# Fitting a minibinder to a helical patch on KdsC

A protein surface that mixes greasy and charged groups poses a chemical problem: a binder has to cover the hydrophobic parts without stranding charges away from water. The site considered here, on 3-deoxy-D-manno-octulosonate 8-phosphate phosphatase KdsC from Pseudomonadota, sets a phenylalanine among lysines and aspartates. The structures are computed, and every effect on binding comes from a calculation rather than an experiment.

Target sequence: MIRKTEKEKLKKKIKPISWMFFDVDGVLTDGSLYYGPNGETLKRFNALDGHGIKLLFSHGVKVGLISGRDHPSTRVRADELGIKNLMMGTENKVKAFNKWAFDHSIDPKLCGHMGDDLPDAALFKKVGFSASVPNAPENIKLAADYVSEKAGGKGAVREIVELILKVKKEYA

Starting binder, 77 residues: SNNDAEGLTPGQKAAQVAAVRARAEAIVANGGLSPEQQDDRLFELHEEILDAPNVDKAAVIATLFRVRQEWLERLRQ

A model of the two together, with the target as the first chain:
Amino acid sequence: MIRKTEKEKLKKKIKPISWMFFDVDGVLTDGSLYYGPNGETLKRFNALDGHGIKLLFSHGVKVGLISGRDHPSTRVRADELGIKNLMMGTENKVKAFNKWAFDHSIDPKLCGHMGDDLPDAALFKKVGFSASVPNAPENIKLAADYVSEKAGGKGAVREIVELILKVKKEYA
Amino acid sequence: SNNDAEGLTPGQKAAQVAAVRARAEAIVANGGLSPEQQDDRLFELHEEILDAPNVDKAAVIATLFRVRQEWLERLRQ
Repeated sequence: MIRKTEKEKLKKKIKPISWMFFDVDGVLTDGSLYYGPNGETLKRFNALDGHGIKLLFSHGVKVGLISGRDHPSTRVRADELGIKNLMMGTENKVKAFNKWAFDHSIDPKLCGHMGDDLPDAALFKKVGFSASVPNAPENIKLAADYVSEKAGGKGAVREIVELILKVKKEYA
Repeated sequence: SNNDAEGLTPGQKAAQVAAVRARAEAIVANGGLSPEQQDDRLFELHEEILDAPNVDKAAVIATLFRVRQEWLERLRQ
């Protein structure tokens, strides 16, 4: 198989994106859930990912989060980073995303999504660019356009940001 | 999703756009529906387009959104 052809297909998917969505658990975090007697207590985020998200904003790529969970620490982190488009607590990421895209008049092909589980893989079929992490199940990784080398919570989001911006710079 | 439009002629793409425009316009012209009900029907059409094979989704979705935006602007007046 010609490696150049697959690399060019990836660039064509990334070039038009103007929105990037991330799952939270297993993508912005390592997937650990810290529980106390009253439920989940905190999440651990990666500082490089946060700087990466700010880089996306500075280059005109907007960012949103899509999560099956709705934890206060995610909302605090999103606010700190300036992420205003949150789809939290959804059992159906495709439905939530389709409604968001409709409400904002955004072509799903101009969106990317990074995720690590079955609800994310369903969304990969709707967006223009899909990414996953090495700690995801094999069938999820096979469904994504790109799998990061860095794990969720360990700079995976920063790596995807740098890929996106590199591709856009090559075509700008 | 771009692959869904592969093999469509310009005439086929134009016909798909015309069909979606007609459907969207009929929805917003239906006086038997409230504006909220009309918007719900437009969303159902949006989901149908997203799931459809062999559709120029970029052009068809852009058309749906244009009809919706024109309709929303008329509601504000």

The binder's helices 2 and 3 face the site. Each round makes its replacements in the running best, initially the starting binder, and is compared against it.

## The helix face and its neighboring loop

What do F43Y and A58R do? The binder's F43, on helix 2, rests against target K95, N98, K99 and F102, while A58, on helix 3, grazes target D107.

Result: The pair is predicted to bind worse. Y43 loses the K95 contact, and R58 only brushes target P16, D107 and L110. The added hydroxyl may suit this spot poorly, though either replacement could be responsible.

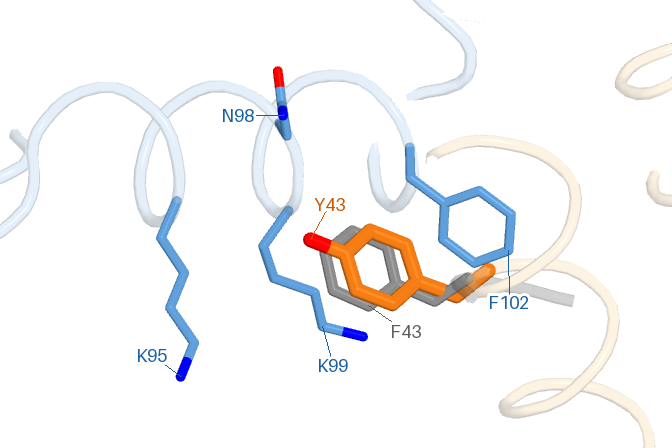
F43Y beside target K95, N98, K99 and F102, with the old side chain gray, the new one orange and target residues blue. Throughout, dashed lines are the polar contacts of just the one model drawn; only those that persist from model to model count as bonds in the text.

How do V28I and A58D fare? V28, on helix 1, has no lasting target contact, and A58 just reaches target D107.

Result: A large predicted loss. D58 forms a salt bridge with target K109 but sits near the like-charged D107. Binder E47 gains a hydrogen bond to target N98, while L50 leaves target P108. Repulsion may contribute, but arginine also appears in a losing design, so position 58 may simply prefer a small residue.

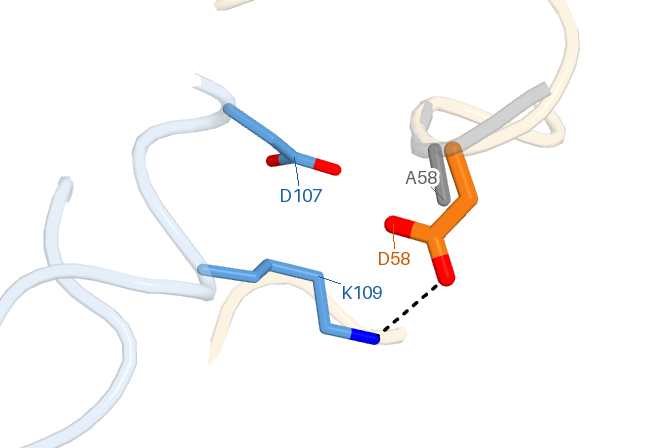
A58D with target D107 and K109.

What about E47N, L50Y and R68T? On helix 2, E47 pairs with target K95 and L50 lies against target N98 and P108. On helix 3, R68 leans on target F102 and hydrogen-bonds to its backbone.

Result: The calculation strongly disfavors them and finds no reliable binding arrangement. Disturbing a charge pair, a hydrophobic contact and a backbone bond together is plausibly too much.

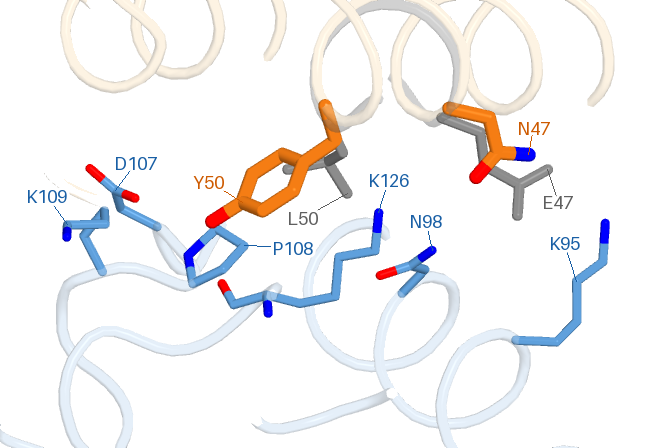
L50Y and E47N, laid onto the earlier design's pose, with target K95, N98, P108 and K126.

## Outside the contact surface

Do E36K and T63I matter? Neither E36, on helix 2, nor T63, on helix 3, is in regular contact with the target.

Result: This design is predicted to bind more tightly and becomes the running best. The new side chains also stay clear of the target, so contacts do not explain the gain.

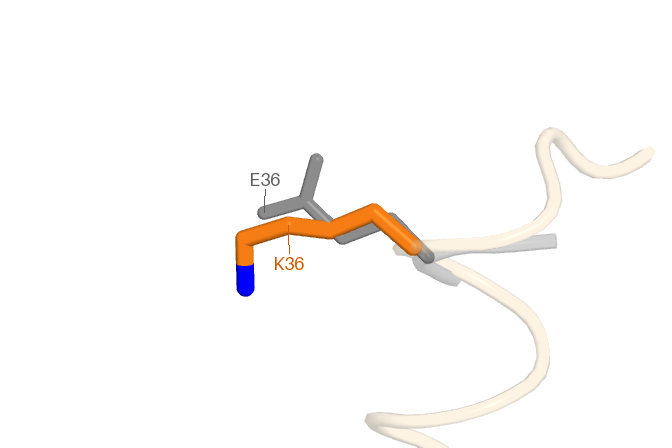
E36K, with no target residue close enough to draw.

## Around the target's phenylalanine

What follows from A58P, F65L and Q69S, all on helix 3? A58 skims target D107, F65 covers target F102, S105 and I106, and Q69 hydrogen-bonds to S105 in the starting model.

Result: Predicted binding is far weaker, with no dependable placement on the target. Proline may distort the helix, and the smaller side chains may fall short of their partners.

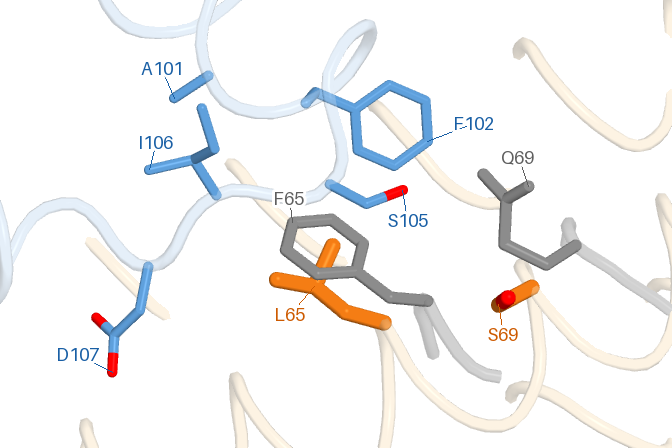
F65L and Q69S near target F102, S105 and I106.

How does the site take H46Y, F65M and R68Y? All three original residues touch target F102. F65 also reaches target S105 and I106, while R68 bonds to the F102 backbone and now pairs with target D103.

Result: The combination is predicted to be very harmful. Y46 adds contact with target N98, but M65 loses I106 and Y68 loses the backbone bond and salt bridge. Binder D39 trades F102 for a salt bridge with target K99. The losses on helix 3 probably outweigh any benefit at 46.

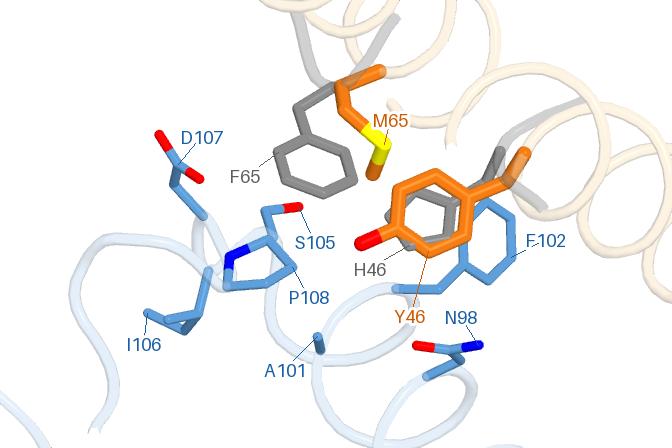
F65M and H46Y with target N98, F102, S105 and I106.

And F65M alongside A24I and L72E? F65 spans target F102, S105 and I106, whereas A24 and L72 make no steady contact.

Result: The variant is predicted to bind much worse, and its position is uncertain. Flexible methionine may be a poor substitute for a flat ring, although the other replacements could upset the binder's fold.

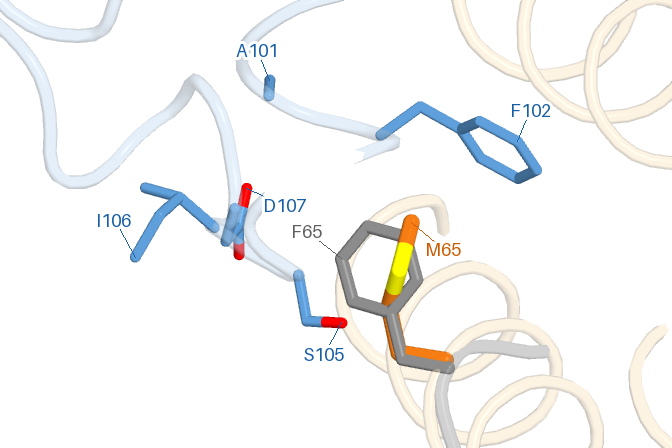
F65M near target F102, S105 and I106.

## Along helix 2

What happens with F43W, E47Y and D51Y? F43 sits against target K95, N98, K99 and F102, while E47 and D51 form salt bridges with target K95 and K126, respectively.

Result: A large predicted loss, without a trustworthy model of the complex. Tyrosines cannot supply the charge these lysines pair with, and tryptophan may crowd the interface.

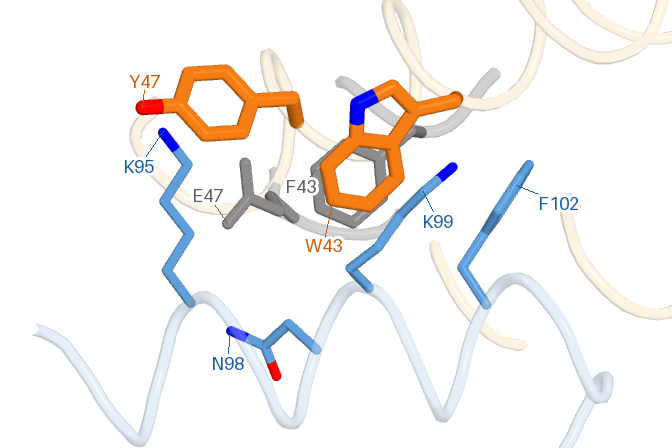
F43W and E47Y beside target K95, N98, K99 and F102.

Where do L42H and I61G lead? L42 presses on target F102, and I61, on helix 3, lightly touches target D107 and P108.

Result: The pair is heavily disfavored by the calculation, which cannot settle on a placement. Both replacements remove hydrophobic surface, and glycine may also loosen the helix.

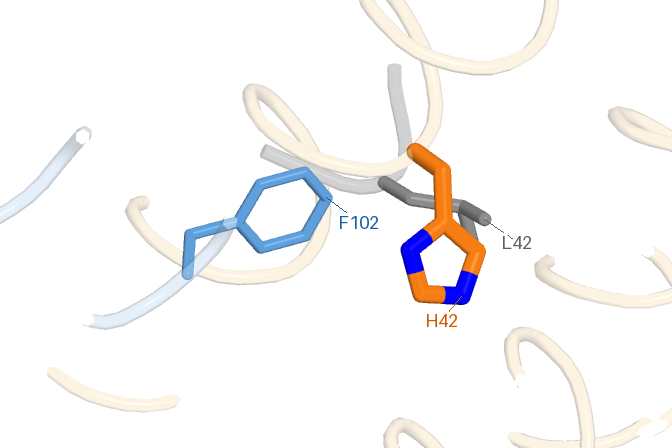
L42H next to target F102.

What is the effect of D39N, F43N and A58E? D39 touches target F102 near the like-charged D103, F43 lies along the target helix from K95 to F102, and A58 grazes target D107.

Result: The design is predicted to bind far more weakly, and its arrangement is unresolved. Any relief from neutralizing D39 may be overwhelmed by losing the ring at 43 or adding an acid near D107.

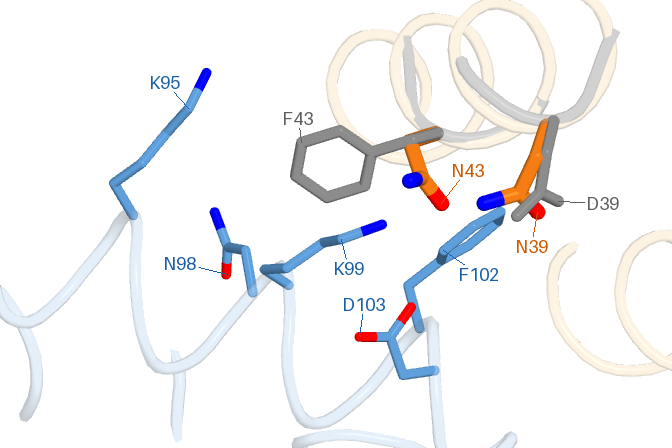
F43N and D39N, laid onto the earlier design's pose, with target K95, N98, K99, F102 and D103.

How about L42S, F43Q and H46M? Each original residue contacts target F102, with F43 also meeting target K95, N98 and K99.

Result: These replacements are predicted to be very harmful, and no convincing complex emerges. Polar groups at 42 and 43 probably strip away the hydrophobic cover that F102 needs.

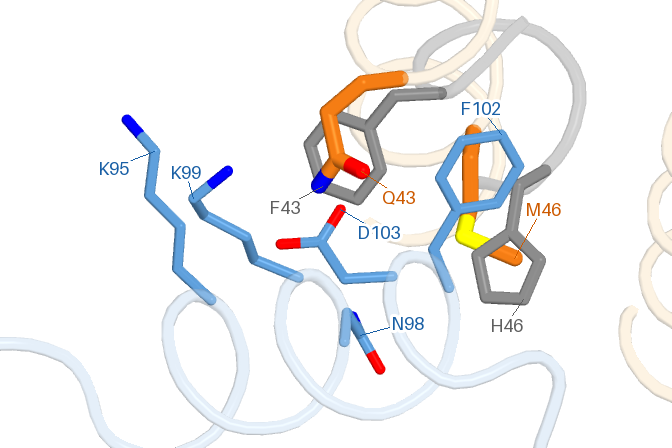
F43Q and H46M near target K95, N98, K99 and F102.

## The charged rim

What do D51Y and R68K change? D51 pairs with target K126. R68 lies on target F102, bonds to its backbone and pairs with target D103.

Result: Predicted binding is much worse. Y51 touches K126 and hydrogen-bonds to target N98, and K68 bonds to the F102 and D103 backbones, but both original salt bridges disappear. New links from binder D39 to target K99 and from E47 to N98 apparently do not compensate.

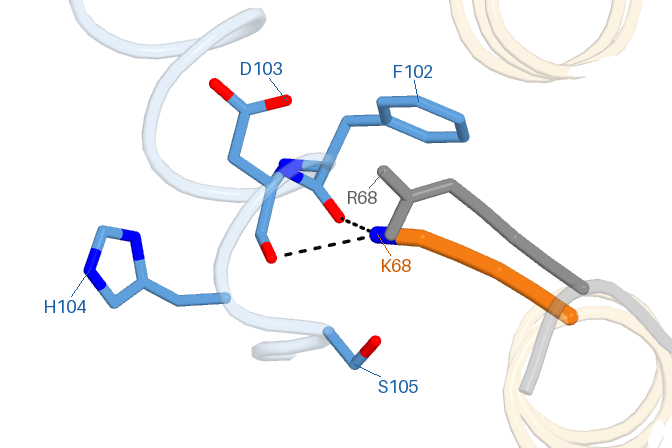
R68K with target F102 and D103.

What about E47G and D51S? These binder acids pair with target K95 and K126, respectively.

Result: Another large predicted loss. Neither new residue keeps hold of the target. With nothing else replaced, this suggests that the acids matter as a pair, though glycine may also weaken helix 2.

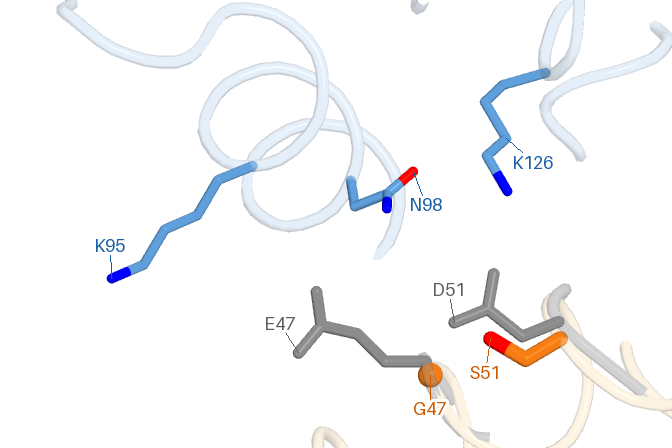
E47G and D51S with target K95, N98 and K126.

## The center of the patch

How do Q12E, Q38K and H46F fare? Q12 and Q38, on helices 1 and 2, have no persistent target contact, while H46 touches target F102.

Result: This design is predicted to bind far better and becomes the running best. F46 reaches target N98, A101, F102 and P108. Binder E47 gains a hydrogen bond to N98, and I61 settles against target D107. A nonpolar ring filling this largely hydrophobic space is the likeliest reason, although it is never tested alone.

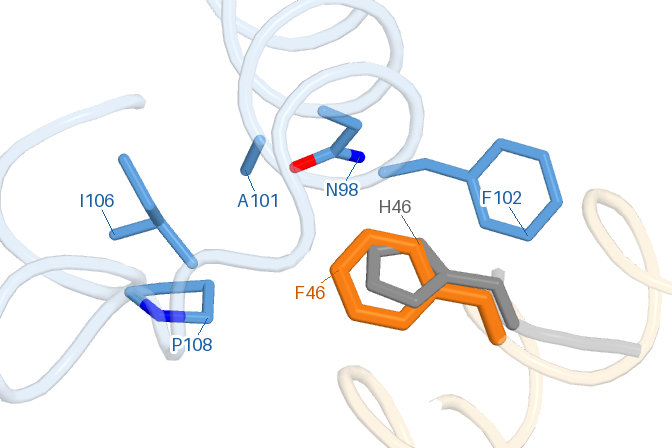
H46F among target N98, A101, F102, I106 and P108.

What comes of S1T, L42R and L50F? S1, at the binder's tip, makes no steady contact. L42 meets target F102, and L50 meets target N98 and P108.

Result: The calculation strongly disfavors the set and cannot place it with confidence. Arginine brings charge to a greasy contact, and a ring at 50 may be too bulky.

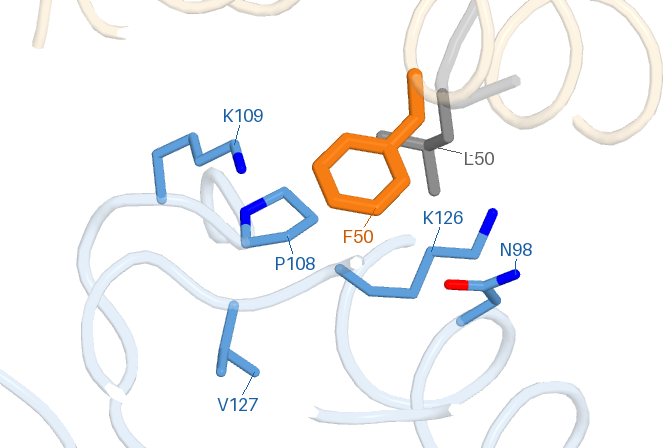
L50F near target N98, P108 and K126.

What do S1V and R68L do? S1 has no regular partner, while R68 rests on target F102 and bonds to its backbone.

Result: The pair is predicted to bind much more weakly. V1 touches target K109, and binder D39 again swaps F102 for target K99. L68 still touches F102 but loses the backbone bond, suggesting that hydrophobic contact alone is insufficient here.

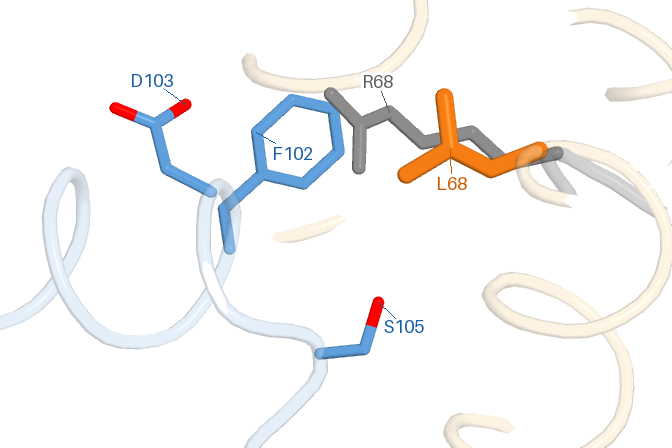
R68L with target F102, D103 and S105.

## What this target wants

The overall best design carries Q12E, E36K, Q38K, H46F and T63I. It is predicted to bind far better than the start, with a confidently modelled interface.

Final binder: SNNDAEGLTPGEKAAQVAAVRARAEAIVANGGLSPKQKDDRLFELFEEILDAPNVDKAAVIAILFRVRQEWLERLRQ

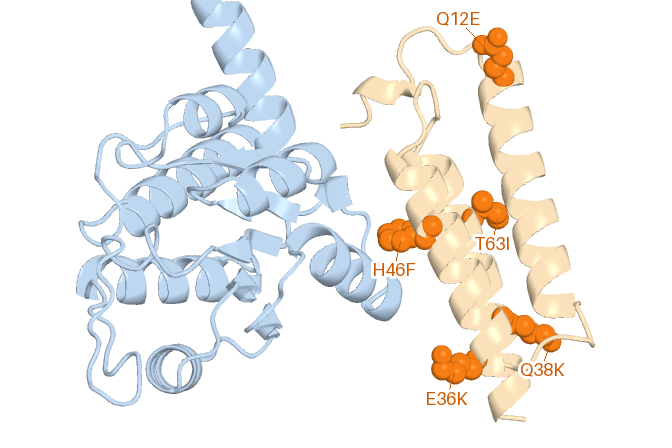
The final complex, with the target pale blue, the binder pale orange and side chains that differ from the start as orange spheres.

The predictions favor hydrophobic cover for target F102: leucine at binder position 42 and phenylalanines at 43, 46 and 65, with L50 against target P108 and I61 beside target D107. Around that core, they favor acids at 47 and 51 for target K95 and K126. They also favor arginine at 68, which combines contact with the F102 ring and a hydrogen bond to its backbone.

They argue against polar replacements at 42 and 43, smaller or floppier residues at 65, larger rings at 43 and 50, charge at 58, and removal of the rim's acids. Because replacements always come in groups, these preferences are inferences, best supported where several rounds agree.